The target was a putative mobilization protein from Sphingobacterium.

Target sequence: MTDPINIRGRPAKDYPKRLRVVTIKLTESELEELNLMKTQSGMNRMQLIRKKIFASGEVTMVNVKEVLGELSRQGAELGRIGNNLNQLARHANVLAKQGKLHPHVAEELKKMLEEHAAIQKQLDITWRHLLRAIKK

Starting binder sequence: MSEEIRELRELVSKIRKNLDNIDAEDVQRALYLAIRLAMVGDLPGDKKQKAINLAVTLARIAIDPENVSEEQKEGLKEGEKFLEELEKEMQ

Folding the sequences together gives this model.
Amino acid sequence: MTDPINIRGRPAKDYPKRLRVVTIKLTESELEELNLMKTQSGMNRMQLIRKKIFASGEVTMVNVKEVLGELSRQGAELGRIGNNLNQLARHANVLAKQGKLHPHVAEELKKMLEEHAAIQKQLDITWRHLLRAIKK
Amino acid sequence: MSEEIRELRELVSKIRKNLDNIDAEDVQRALYLAIRLAMVGDLPGDKKQKAINLAVTLARIAIDPENVSEEQKEGLKEGEKFLEELEKEMQ
């Protein structure tokens, strides 16, 4: 029993409606594979199916090599910032020993150092997780 | 934030133009503002580096304001130019 195509329905308020249903049967291993792809992508099954079927020509663009390249560039930039922060901290210590470091400067510098360390740690965690994923 | 960037630029300009009589409070205030700019300015990494470089220059000047090197003078000029560009971008 096929659904008739009804092109004379009421005027569409939304661009394109999903009017048809297709049913497929999967083996147990096919279903497990689909569920794994769902878990890894964070998409629901219908979004995933549509993306795999209809995204022809669209690079599923997060090429792992490109992501690794971007993380490496960000890591190098964070390293350069860290060197400058270390210089600032050394000068601030000199000022503190001279009694010339205003408390508000000291507090802001402490916050900046803590924020930088937290970002660097998070990038390292993300990098390790990605490397483990591609090696399996 | 635009007000703090303007104040910082004015302080940097004042320090650069009065190297023979640097006001220590001006340098401390400028250093504080440069650190805040680097933290809360939502700056891309290259501009964040420039804000931190300005803070390093100001801290070095604060340590020994009577002996400002040519490198430190250049750092103030580069910092002032950077802040002028930021002010234009935020208008």

All structures and binding outcomes below are predictions from modeled interfaces, not measurements.

## Step 1: A55->I

A55->I on the binder sent predicted binding far below that of the parent, the best design so far. In the binder's third helix, A55 had packed against target L88. The variant had no reliable pose, which suggested that the site left too little room for a bulky, branched side chain.

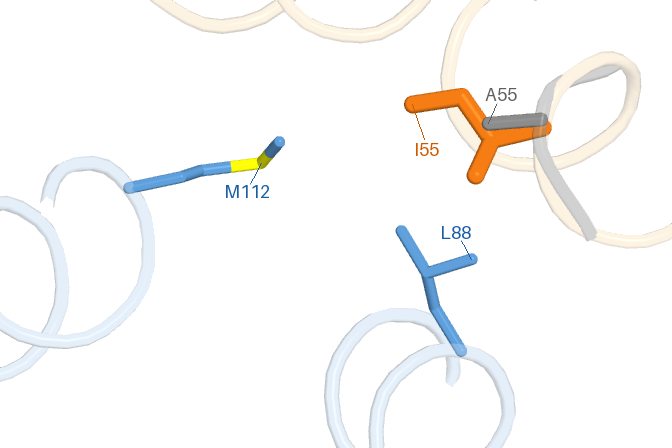
A55->I overlaid on the parent's pose near target L88 and M112, with the old side chain gray, the new one orange and target residues blue. Each close-up shows one of several predicted models, with close polar atoms joined by dashes; some don't hold up in repeat predictions, and the text doesn't count them.

## Step 2: M39->A/A62->L

The predicted binding verdict for M39->A/A62->L was a decline. Binder M39, in the second helix, had rested on target K111 and M112, and A62, in the third, on target L95. The variant could not be placed with confidence. Either trimming the methionine or crowding the alanine's site could have been responsible.

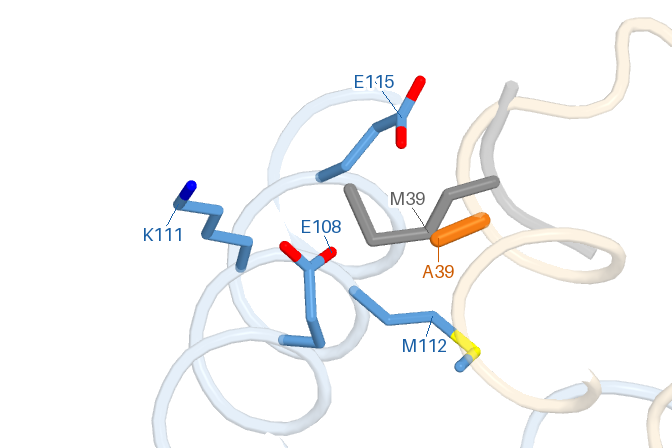
M39->A overlaid on the parent's pose, with target E108, K111, M112 and E115.

## Step 3: A59->D

After A59->D, predicted affinity for the target was much lower. Binder A59 had lain against target H91, and no dependable complex emerged with aspartate in its place. Burying a carboxylate means stripping away its water, a cost that this site probably could not repay.

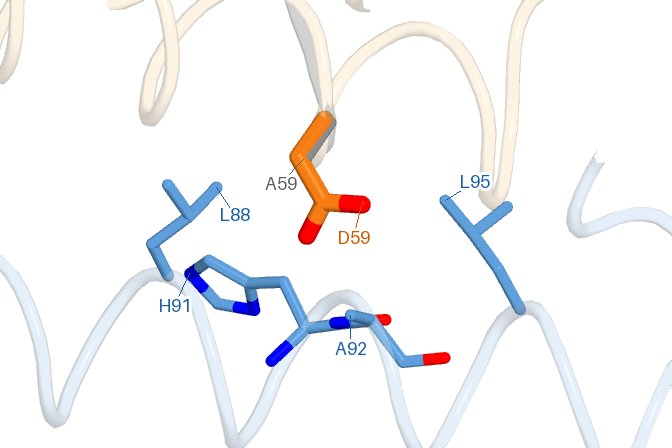
A59->D overlaid on the parent's pose, with target L88, H91, A92 and L95.

## Step 4: Q28->I/D46->R

Relative to the parent, Q28->I/D46->R greatly weakened the predicted association. Binder Q28 had hydrogen-bonded to the backbone of target loop residues K100 and H102, whereas D46 had only grazed target E77. The variant's pose was uncertain. Isoleucine's side chain cannot form hydrogen bonds, making their loss a plausible cause, though the arginine may have contributed.

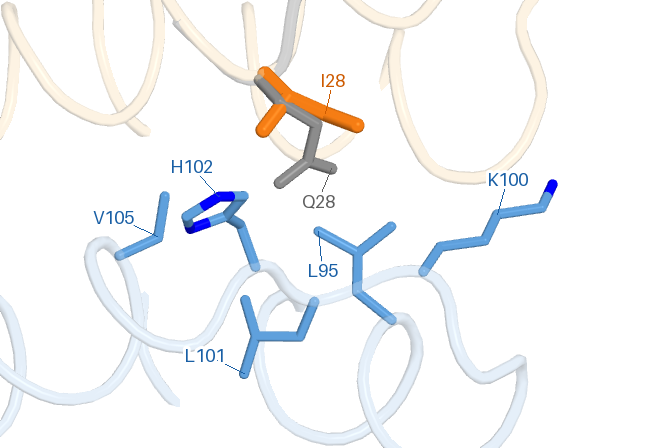
Q28->I overlaid on the parent's pose, with target L95, K100, L101, H102 and V105.

## Step 5: K48->H

Carrying K48->H, the binder was predicted to bind far worse than the parent. K48, in the binder's third helix, had made only glancing contact with target I81, yet the variant had no trustworthy pose. So faint a contact did not explain so large an effect.

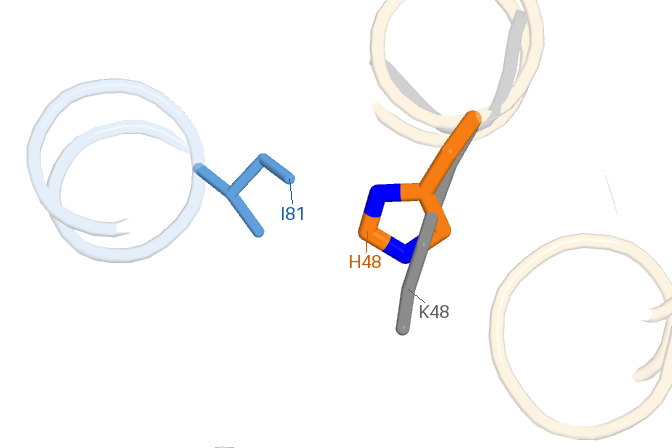
K48->H overlaid on the parent's pose beside target I81.

## Step 6: A59->Y

When A59->Y was modeled, the complex was strongly destabilized. A large aromatic ring replaced the binder methyl group that had met target H91, and no convincing pose resulted. Since the chemically very different aspartate had also fared poorly, the simplest inference was that this position had room for little more than alanine.

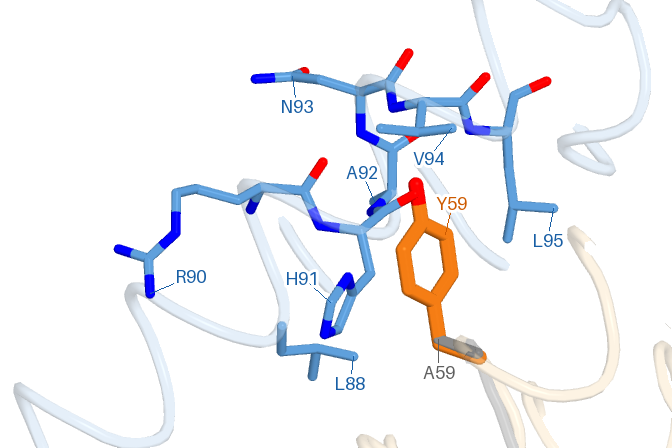
A59->Y overlaid on the parent's pose, with target L88, H91, V94, L95 and their neighbors.

## Step 7: I35->V

I35->V on the binder brought predicted binding sharply down. From the second helix, I35 had reached target L88, E108, L109 and M112, spanning two helical segments. Valine is just one carbon shorter, but the variant lacked a well-defined pose. The full reach of isoleucine appeared necessary to fill this largely nonpolar site.

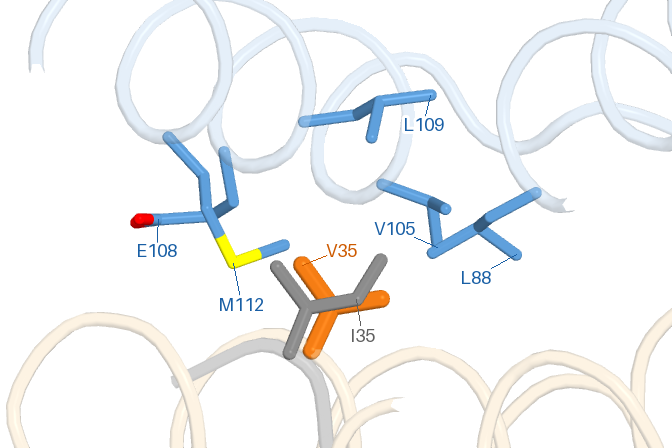
I35->V with target L88, V105, E108, L109 and M112.

## Step 8: R36->Q/I52->M

For R36->Q/I52->M, the computed verdict was much worse binding. Binder R36 had packed on target E108, and I52 on target N84 and L85. The variant's placement was unreliable. It had given up both a positive charge near a glutamate and a compact, branched hydrophobic group, and the two effects could not be separated.

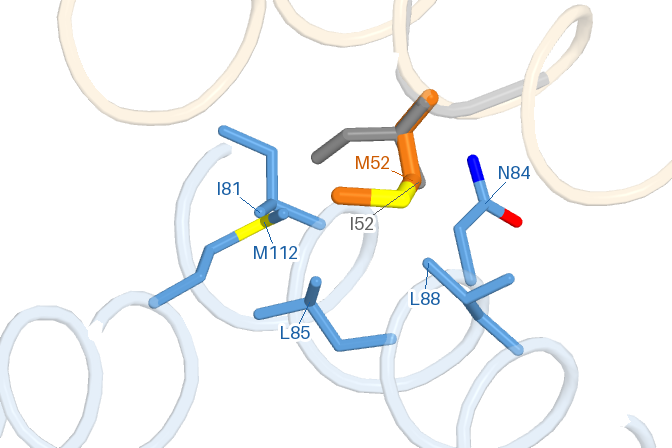
I52->M overlaid on the parent's pose, with target I81, N84, L85, L88 and M112.

## Step 9: N53->Q/V56->T

After N53->Q/V56->T, predicted affinity was higher, and this variant became the parent. Binder N53 had hydrogen-bonded to target N84, which Q53 only brushed. V56 had packed on target Q87 and L88, while T56 lightly touched N84, L88 and H91. Binder I35 also lost its packing on target L88.

These looser contacts did not explain the gain. Threonine resembles valine in shape but bears a hydroxyl, which may have suited the polar neighbors, although neither mutation was tested alone.

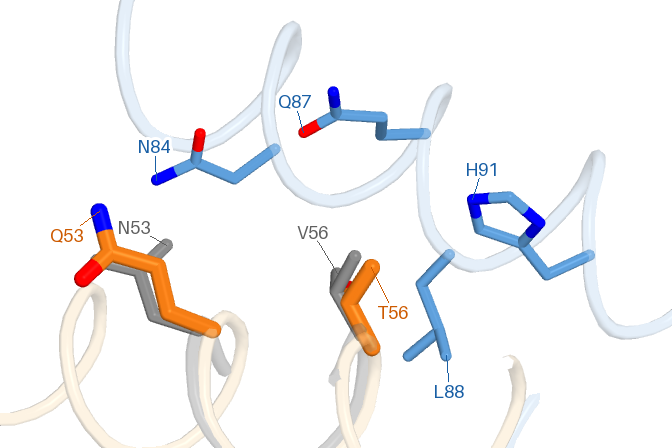
N53->Q/V56->T with target N84, Q87, L88 and H91.

## Step 10: E25->Y/I52->S/A55->G

Relative to the new parent, E25->Y/I52->S/A55->G severely weakened the modeled association. Binder E25 had scarcely met target H102, but I52 had packed on target N84, L85 and L88, and A55 on L88. No firm pose was found. Serine and glycine probably left the target's leucines poorly covered, and glycine tends to loosen helices, but no single mutation could be blamed.

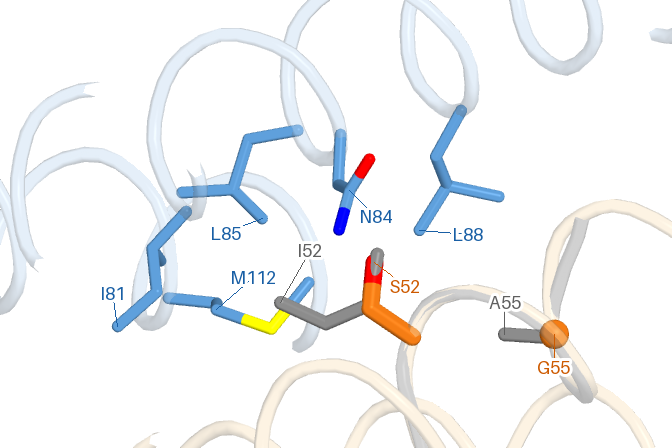
I52->S/A55->G overlaid on the parent's pose, with target I81, N84, L85, L88 and M112.

## Step 11: I63->A

With I63->A, the binder was expected to bind worse than the parent. In the third helix, I63 had packed on target H91, V94 and L95 and hydrogen-bonded through its backbone to target K100. Alanine kept the hydrogen bond but lost the packing. Binder T56 settled against target H91, apparently without making up for the missing hydrophobic surface.

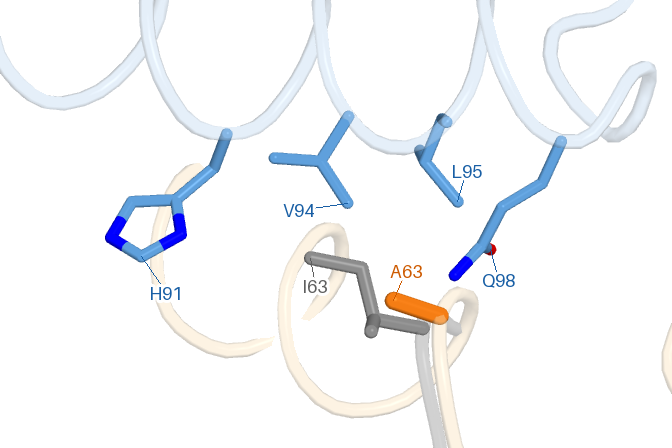
I63->A with target H91, V94, L95 and Q98.

## Step 12: Y32->L/V40->R/R60->K

When Y32->L/V40->R/R60->K was modeled, the complex was stabilized, and all three mutations were carried forward. Binder L32 packed on target H104, V105 and E108, just as tyrosine had, and K60 took over arginine's contact with target H91. Binder position 40, in a loop, made no lasting target contact before or after.

The unchanged contacts left the gain unexplained. They did indicate that an aromatic ring was not required at binder position 32.

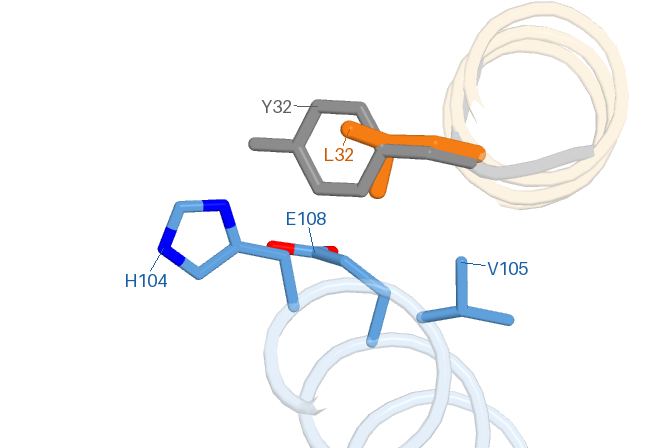
Y32->L with target H104, V105 and E108.

## Step 13: M39->R

M39->R on the binder raised predicted binding, giving a new parent. Arginine preserved methionine's packing on target K111 and M112 and added salt bridges to target E108 and E115. Its long aliphatic stem could stand in for methionine while its charged tip reached the glutamates. That attraction appeared to outweigh any repulsion from the nearby positive charge of target K111.

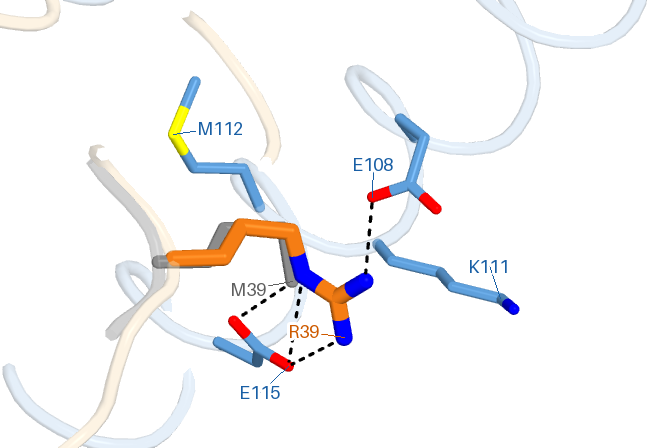
M39->R with target E108, K111, M112 and E115.

## Step 14: L32->R/R39->I

The predicted verdict on L32->R/R39->I was a steep loss of binding, with no credible pose. Binder L32 had covered target H104, V105 and E108, and arginine there may have put a charge against the nonpolar valine. Isoleucine at binder position 39 could not form the salt bridges to target E108 and E115. Either change might have driven the loss.

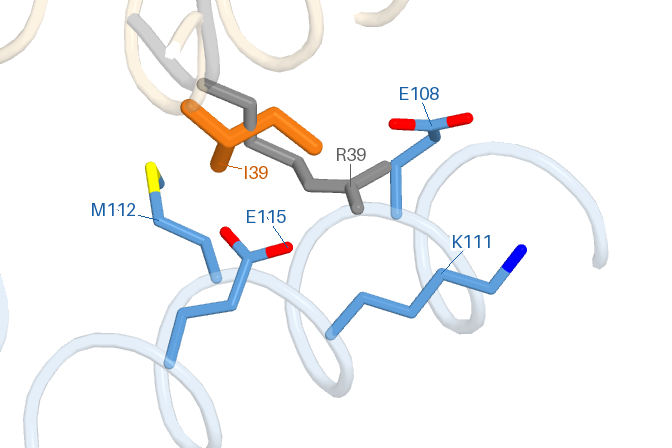
R39->I overlaid on the parent's pose, with target E108, K111, M112 and E115.

## Step 15: I52->H

After I52->H, computed affinity was far lower. Binder H52 kept isoleucine's contacts with target N84 and L85 and reached I81 and M112, but it lost L88. Binder Q49 also came away from target I81. A flat, polar ring was probably a poor match for this mostly hydrophobic patch, despite its new neighbors. Methionine and serine had fared badly here too, though only alongside other mutations.

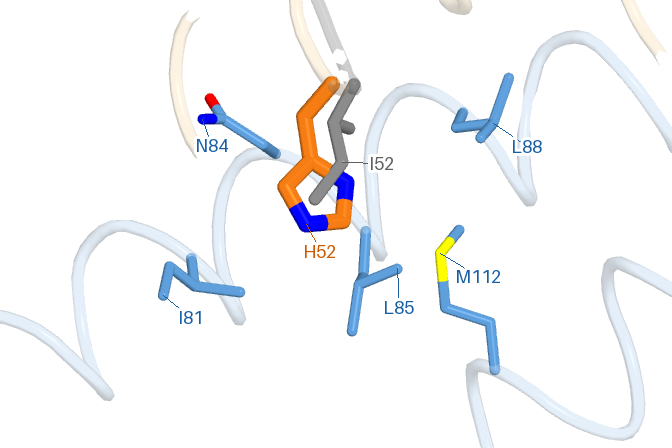
I52->H with target I81, N84, L85, L88 and M112.

## Step 16: I35->L/R39->K/K60->G

Compared with the parent, I35->L/R39->K/K60->G markedly weakened the predicted association. Binder L35 retained target E108 and M112 and gained V105, but lost L88 and L109. K39 kept its packing and the salt bridge to target E108, still close to K111's like charge, but no longer bridged to E115. G60 hardly reached target H91, on which lysine had packed.

The changes spread across the interface. Binder A38, T56 and A59 gained packing on target M112, Q87 and H91, respectively. Meanwhile, binder Q28 lost its hydrogen bond to target H102, and L32 and R36 left target E108. Even conservative swaps may have shifted the fit, although the glycine could equally have been at fault.

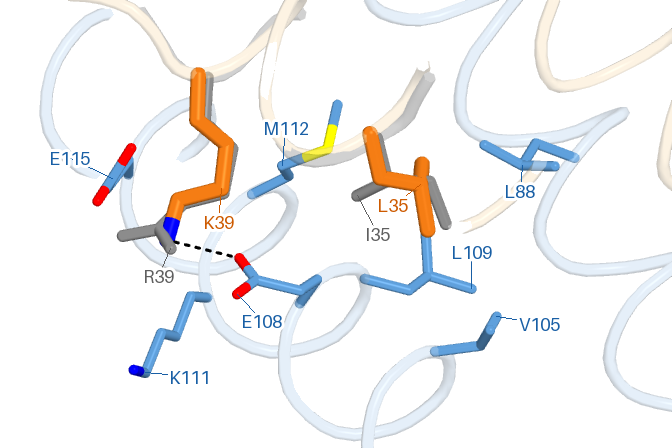
I35->L/R39->K with target L88, V105, E108, L109, K111, M112 and E115.

## The resulting design

The best design came from step 13 and carried Y32->L/M39->R/V40->R/N53->Q/V56->T/R60->K. It was predicted to bind far better than the starting binder, with a confidently modeled interface.

Final binder sequence: MSEEIRELRELVSKIRKNLDNIDAEDVQRALLLAIRLARRGDLPGDKKQKAIQLATTLAKIAIDPENVSEEQKEGLKEGEKFLEELEKEMQ

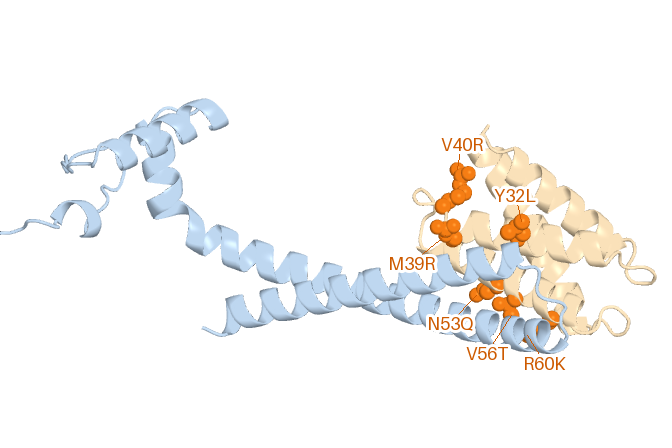
The final complex, with the target pale blue, the binder pale orange and side chains that differ from the start as orange spheres.

The predictions favored closely fitted hydrophobic side chains on the binder's second and third helices. Isoleucine suited binder position 35 against target L88, L109 and M112, position 52 against L85 and L88, and position 63 against H91, V94 and L95. Binder L31 and L32 covered target V105. Small alanines were preferred at binder positions 55 and 59, and A62 remained against target L95.

Around this core, the clearest single gain came from binder R39, which combined packing with salt bridges to target E108 and E115. The favored design also kept binder Q28 hydrogen-bonded to the target's loop backbone, the G45 backbone bonded to target E77, R36 on target E108, K48 and Q49 on target I81, and K60 on target H91. Binder Q53 and T56 were favored as a pair, despite their light contacts.

The predictions argued against shortening I35 or I63, enlarging A55 or A59, placing a negative charge at position 59, and introducing histidine at position 48 or 52. On this target, they favored a well-matched hydrophobic core, with a long, positively charged side chain reaching the glutamates beside it.